# Fitting a minibinder to the loops of a bacterial lipoprotein

How does a small helical protein grip a surface built largely from loops? This site, on a lipoprotein from Neglectibacter timonensis, mixes greasy side chains with serine hydroxyls and exposed backbone. A binder has to cover the nonpolar patches while replacing the hydrogen bonds that the polar groups would otherwise make with water. All structures and outcomes here are computed predictions of the interface, and none has been measured.

Target sequence: MMKKSYFSLFLLTAALLLTGCAADKSAGPELRTYAYTASEEPVKPTLQFQEDGQFQFSYSVLSSQILCGAYEVQDDSLLLKAEGDSGIYVFRLNGEFLTFDAKASPKLPGFASIPDGAVFR

Starting binder, 64 residues: NLLKELEKTKERFSREIDDPEFKKVLEYILKKVKEYGPKFFEGYDPELSMRNAYSLYLIQKALQ

Co-folded model of the target and the binder:
């Protein structure tokens, strides 16, 4: 739309120039490592997010596998689309932390002690 | 034999990485694989697993 286009053009240009400052975008996770700190394992489960829209999810130090793939945000749900047809793991976005939705996620191996509602911070 | 391979890999990592806290992580892994039984860990790769464990350990140490 070209009417009042000076605002639209400026906003689009400014948004493109500011894309590197994505940390405070309210819709997605922070680009850092979250940890399930209440875990009893000596190395805690972790969830990492990267600028390219990829994640890494380590559910247990006992696993040979670190789940990787693209993530997507739908409302307050964070969908981790694990590669290799490993399923879609679901977390809830709660501002500063994430909570694991075990009911909406594939079952983890029995040695992985991440209960429903586990807080990753 | 998974337990034999895991023991060998653990001993090698313990010698190559002079970090007592990480040695505890390796001991935990071996202990748990023995507790659950090697059948529970079919397809387990000791080398990959212990490399991943070290990477995750270093990340955790950096966060503290």
């Amino acid at each position: 739309m070209m009417k009042k286009s000076y605002f639209s053009l400026f906003l689009l240009t400014a948004a493109l120039l500011l894309t590197g400052c994505a940390a405070d975008k309210s819709a997605g996770p922070e680009l850092r490592t979250y940890a399930y700190t209440a875990s009893e394992e000596p190395v805690k489960p972790t969830l990492q997010f990267q600028e390219d829209g990829q994640f890494q999810f380590s559910y247990s130090v006992l696993s040979s596998q670190i789940l990787c793939g693209a993530y997507e945000v739908q409302d307050d749900s964070l969908l981790l689309k694990a590669e290799g047809d490993s399923g879609i793991y679901v977390f809830r976005l709660n501002g500063e932390f994430l909570t694991f939705d075990a009911k909406a996620s594939p079952k983890l191996p029995g040695f992985a002690s991440i209960p429903d509602g586990a807080v990753f911070r | 034999n998974l337990l034999k391979e895991l023991e060998k890999t653990k001993e090698r990592f313990s010698r190559e990485i002079d970090d007592p806290e990480f040695k505890k992580v390796l001991e935990y892994i071996l202990k748990k694989v023995k507790e659950y039984g090697p059948k529970f860990f079919e397809g387990y790769d000791p080398e990959l697993s212990m490399r991943n464990a070290y990477s995750l350990y270093l990340i955790q140490k950096a966060l503290q």

The binder's second helix lies against target Glu41, Pro42, Val43, Val61 and Leu62. The loop that follows meets target Phe111 and Ser64, and the third helix runs from Ser64 toward the target's strands. Each round changes the running best, initially this starting binder, and is compared with it.

## The helices and the leucine between them

Round 1 makes K32L and L56F, and predicted binding is much weaker. Beforehand, binder Lys32 in the second helix rests on target Leu62, and binder Leu56 in the third rests on target Ser58. The variant has no reliable modelled pose, so its contacts cannot be read. A lost charge or a crowding ring could be responsible, but the two cannot be separated.

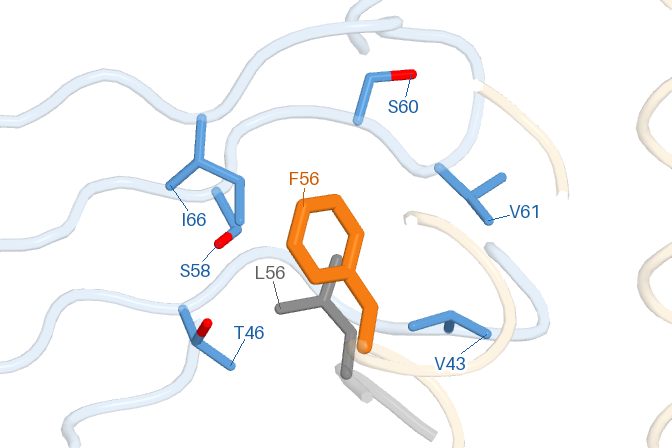
L56F near target Val43, Ser58, Val61 and Ile66, with the old side chain gray, the new one orange and the target's residues blue. Dashes in these pictures mark polar contacts in a single prediction; only those that persist from model to model count as bonds in the text.

Round 2 pairs I29W with F40L, giving much weaker predicted binding. Binder Ile29, in the second helix, touches target Leu62; tryptophan also reaches Val61 and hydrogen-bonds to its backbone. In the binder's loop, Leu40 keeps the phenylalanine's contact with target Phe111. However, binder Tyr28 leaves target Leu62, and binder Ser49 loses its hydrogen bond to target Ser64. New contacts may come at the expense of existing ones.

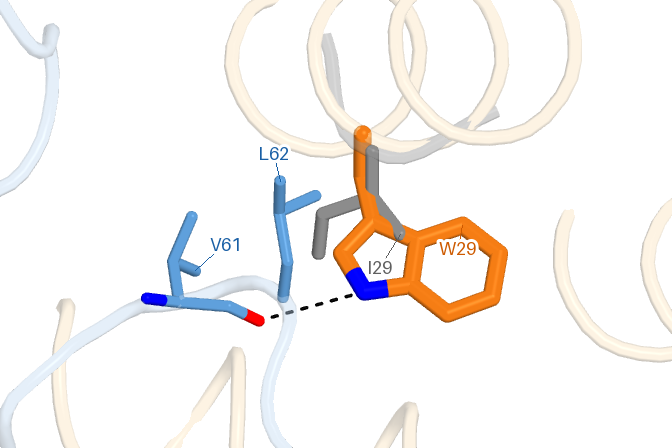
I29W beside target Val61 and Leu62.

With I29F and L56G in round 3, predicted binding weakens. Binder Phe29 covers both target Val61 and Leu62, but Gly56 has no side chain to lay against target Ser58, and binder Ser49 again loses its hydrogen bond. Glycine also tends to destabilize helices, so the ring need not be at fault.

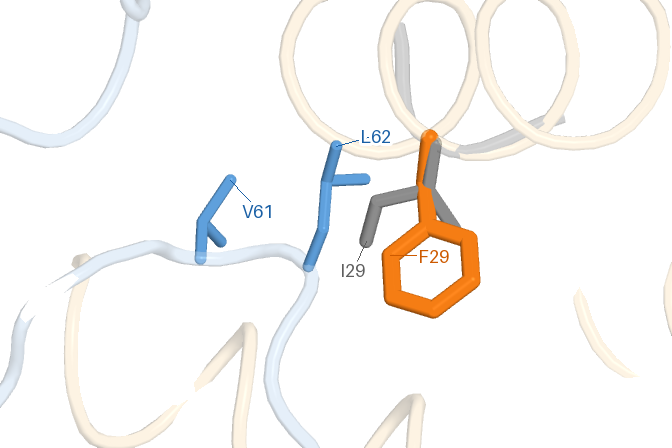
I29F with target Val61 and Leu62, the old binder overlaid on the new pose.

Round 4 brings I29L and Y57F, and the model predicts much weaker binding. Binder Leu29 touches target Leu62 as isoleucine does. Position 57, in the third helix, only grazes target Val43 with or without its hydroxyl. The contacts do not explain the drop.

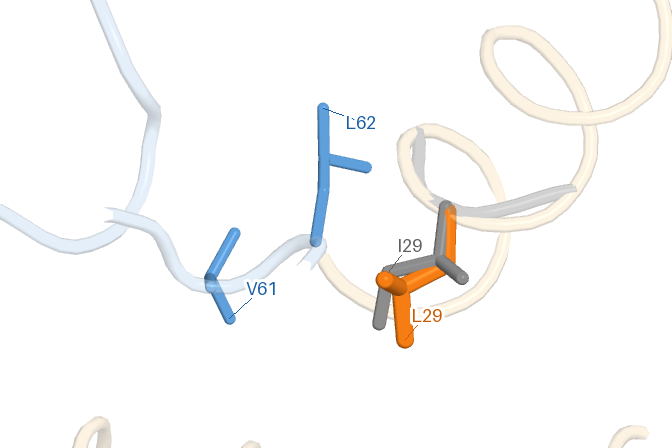
I29L next to target Val61 and Leu62, with the old binder superimposed on the new pose.

## The connecting loop and its neighbours

Round 5 changes two residues in the binder's loop, F41W and Y44R. Predicted binding is far weaker. The ring at 41 trades target Phe111 for Leu62, while Arg44, like the tyrosine, only skims the target's Leu62 to Ser64 stretch. Binder Ser49 loses its bond to target Ser64, suggesting that the larger ring or the new charge unsettles this region.

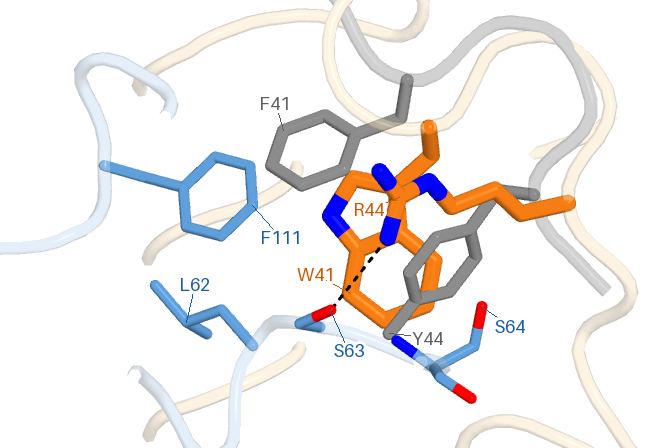
Y44R and F41W with target Leu62, Ser63, Ser64 and Phe111, the old binder laid over the new pose.

D45T comes alone in round 6 and weakens predicted binding. Binder Asp45 hydrogen-bonds to target Ser64 through its backbone, whereas Thr45 makes no lasting contact. A side chain can influence a backbone bond by shaping the loop, and branched threonine may favor a less suitable shape.

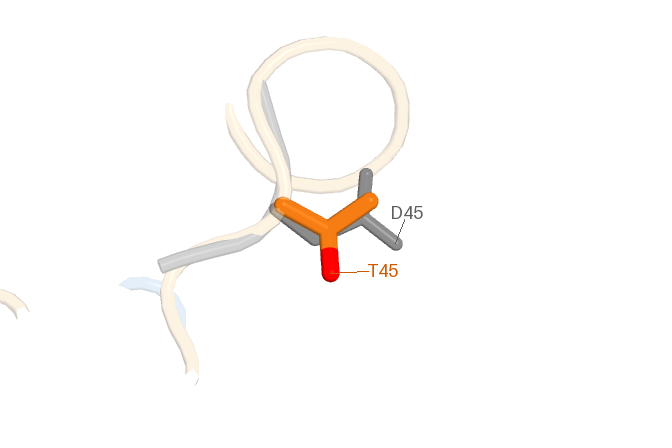
D45T, with the old binder overlaid on the new pose and no target residue near enough to draw.

In round 7, I29M leaves predicted binding about the same. Methionine keeps the contact with target Leu62, and binder Tyr44 gains a hydrogen bond to that residue's backbone. The position evidently tolerates a flexible nonpolar chain, but with no clear gain, Ile29 stays.

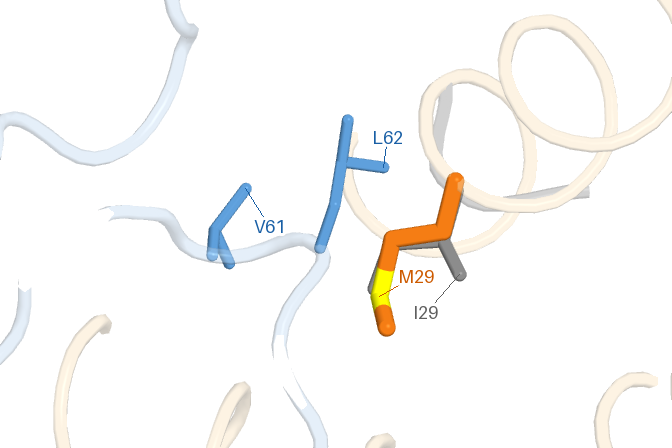
I29M alongside target Val61 and Leu62.

Round 8 combines Y36F and Y44K, for much weaker predicted binding. At the end of the binder's second helix, Phe36 still meets target Phe111, while Lys44 merely brushes target Ser64. Binder Ser49 and Asn52 both lose their hydrogen bonds to that serine, and binder Tyr28 loses its bond to target Glu41. A long positive side chain at 44 may fit poorly, although neither it nor the earlier arginine is tested alone.

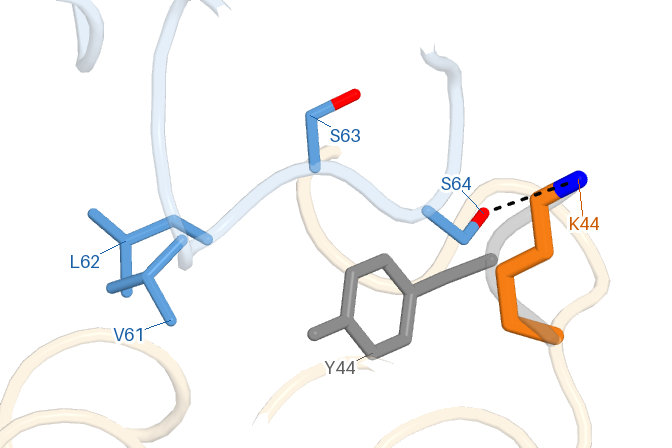
Y44K near target Val61, Leu62, Ser63 and Ser64.

After D45S and S49Q in round 9, predicted binding is essentially unchanged. Binder Ser45 lacks the aspartate's backbone bond to target Ser64. Early in the third helix, the longer Gln49 abandons Ser64 and bonds to the backbone of target Leu62, while binder Leu48 settles against Ser64. These gains may offset the losses, which include binder Tyr28's bond to target Glu41. The starting binder remains the running best.

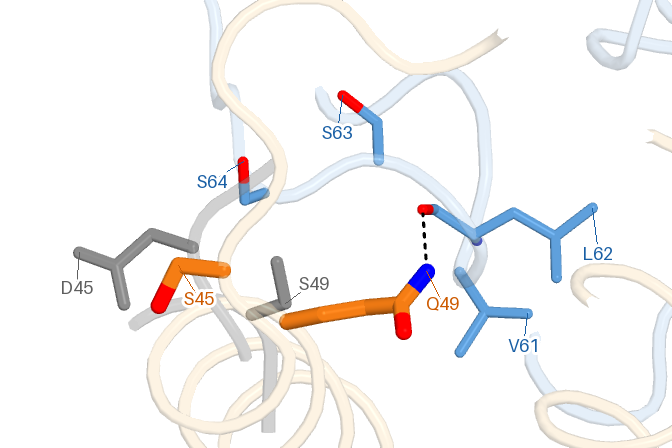
S49Q and D45S with the target stretch from Val61 to Ser64.

## Around the target's proline loop

Round 10 makes Y28N, and predicted binding falls sharply. From the second helix, binder Tyr28 spans target Glu41, Pro42, Val61 and Leu62 and hydrogen-bonds to the glutamate. Asparagine reaches only Pro42. Binder Ile29 and Ala53 pick up contacts with target Val61, but these apparently cannot replace a broad ring bridging two loops.

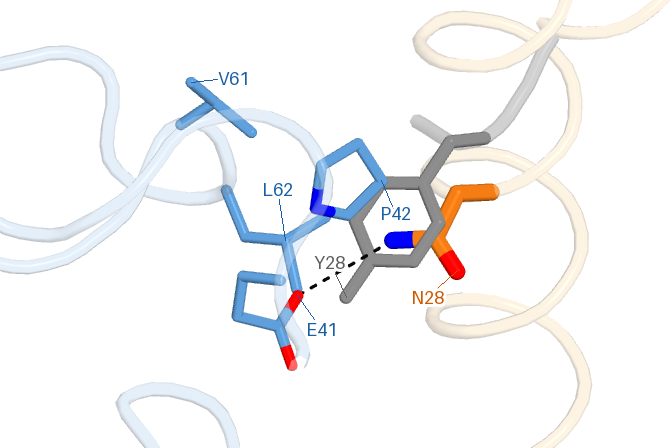
Y28N among target Glu41, Pro42, Val61 and Leu62.

Q60K, in round 11, also makes predicted binding much weaker. Binder Gln60, late in the third helix, hydrogen-bonds to the backbone of target Pro42 and Lys44. Its amide can both donate and accept, whereas lysine only donates and keeps just the Pro42 bond. The bonds from binder Tyr28 to target Glu41 and from binder Ser49 to target Ser64 disappear too.

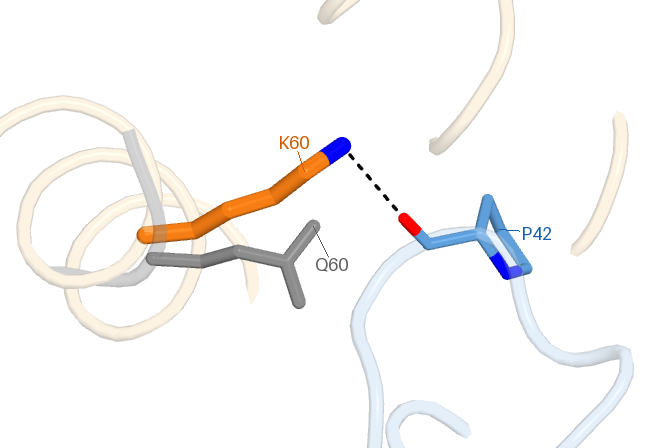
Q60K beside target Pro42, with the old binder superimposed on the new pose.

Round 12 tries Q60Y, and binding is predicted to be weaker. The ring leans on target Lys44 but makes neither backbone bond. Binder Tyr57 closes onto target Val43, while binder Tyr28 and Ser49 again lose their hydrogen bonds. Both replacements suggest that glutamine's length and amide match this exposed backbone.

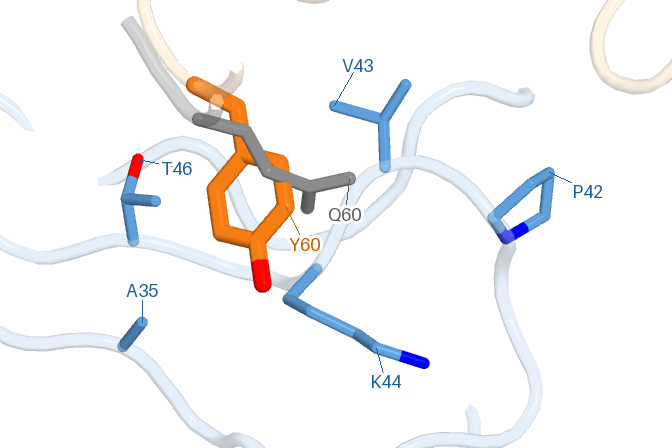
Q60Y with target Ala35, Pro42, Val43, Lys44 and Thr46.

## Aromatic rings across the binding face

Round 13 introduces K32Y, F41Y and L63F. The result is far weaker predicted binding. Binder Tyr32 still touches target Leu62, but Tyr41 loses target Phe111, and Phe63, at the end of the third helix, loses target Thr33. Binder Tyr28 also pulls away from target Glu41. The lost packing probably matters, though no single change can be blamed.

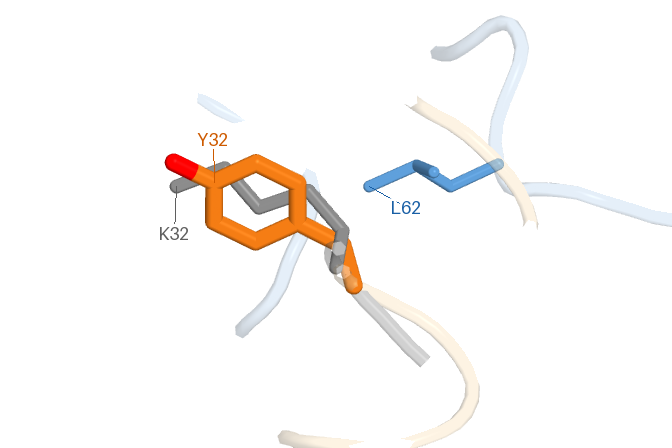
K32Y against target Leu62.

Round 14 makes N1S, Y28W and S49T, and predicted binding is stronger. The binder's first residue has no stable target contact in either form. Trp28 covers the same target residues as tyrosine, without the hydrogen bond to Glu41, while Thr49 gives up the serine's bond to target Ser64 and barely reaches the surface.

Elsewhere, binder Ile29 gains target Val61, binder Leu48 meets target Ser64, and binder Tyr44 bonds to the backbone of target Leu62. The larger ring may improve packing, but the credit belongs to the set. All three changes enter the running best.

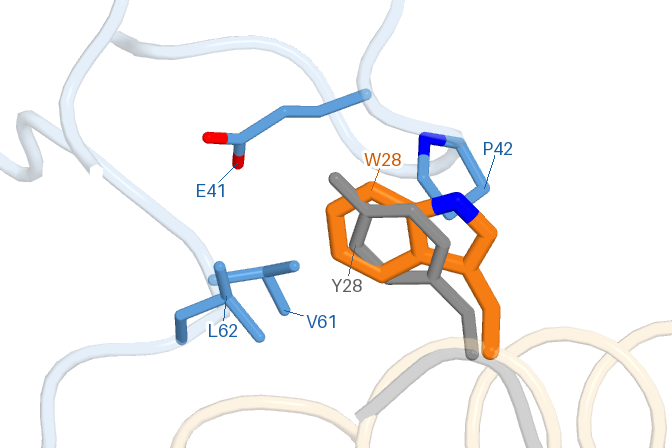
Y28W with target Glu41, Pro42, Val61 and Leu62.

## The serine pair and the strands

In round 15, Y44D alone strengthens predicted binding and is carried forward. Binder Tyr44's bond to the backbone of target Leu62 gives way to hydrogen bonds from Asp44 to target Ser63 and Ser64, including the Ser64 backbone. Binder Thr49 now also bonds to that backbone, and binder Phe41 reaches target Leu62. A short carboxylate can accept hydrogen bonds from hydroxyls and backbone NH groups, which plausibly suits this loop better than the donors on arginine or lysine.

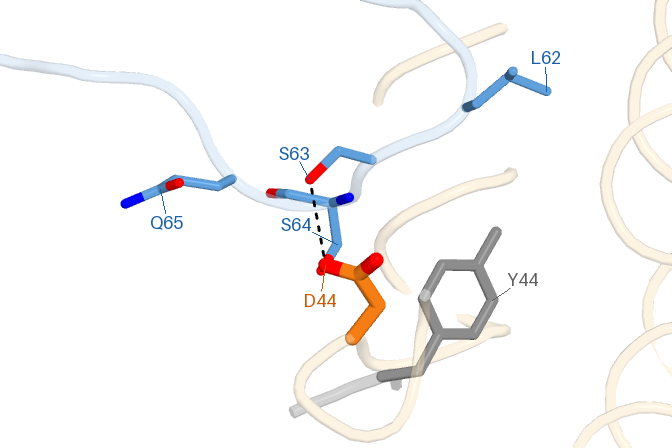
Y44D beside target Leu62, Ser63, Ser64 and Gln65.

Round 16 combines F40K and I59Q, and stronger predicted binding follows. Binder Lys40 only brushes target Phe111, where phenylalanine sits against it. In the third helix, Ile59 hardly reaches target Thr33 and Gln48, whereas Gln59 packs against Thr33 and hydrogen-bonds to it as binder Leu63 loses that contact. An amide is a reasonable partner for the threonine's hydroxyl, though the two changes are not tested apart. Both are kept.

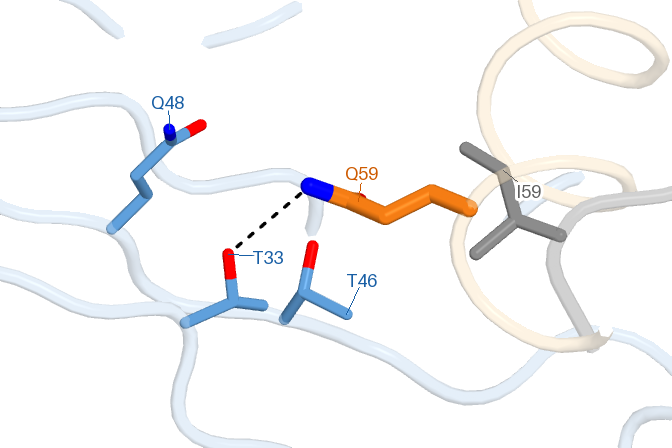
I59Q near target Thr33, Thr46 and Gln48.

## What this surface asks of a binder

The best design carries N1S, Y28W, F40K, Y44D, S49T and I59Q. Its modelled interface is confident, and its predicted binding is much stronger than the starting binder's.

Final binder: SLLKELEKTKERFSREIDDPEFKKVLEWILKKVKEYGPKKFEGDDPELTMRNAYSLYLQQKALQ

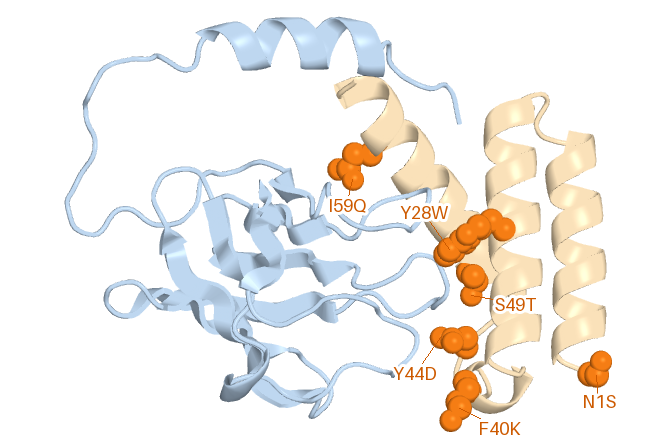
The whole final complex, with the target pale blue, the binder pale orange and side chains that differ from the start as orange spheres.

The predictions favor a broad aromatic ring at binder position 28, bridging target Pro42, Val61 and Leu62; a hydrogen bond to target Glu41 appears dispensable. Around it, binder Val25 and Tyr57 cover target Val43, a nonpolar isoleucine or methionine at 29 meets target Leu62 alongside binder Lys32, and binder Tyr36 and Phe41 span target Leu62 and Phe111.

At the target's serine pair, they favor a short acceptor, binder Asp44, supported by hydrogen bonds from the Asp45 backbone, Thr49 and Asn52. Further along, binder Leu56 rests on target Ser58, Gln60 pairs with the backbone of target Pro42 and Lys44, and Gln59 offers a polar partner to target Thr33.

They disfavor asparagine at binder position 28, threonine at 45, and lysine or tyrosine at 60. Positive side chains at 44, larger rings at 41, and glycine or phenylalanine at 56 also warrant caution, though the evidence comes only from combined changes. Overall, the models favor nonpolar cover over the greasy patches and polar side chains of the right reach beside hydroxyls and exposed backbone.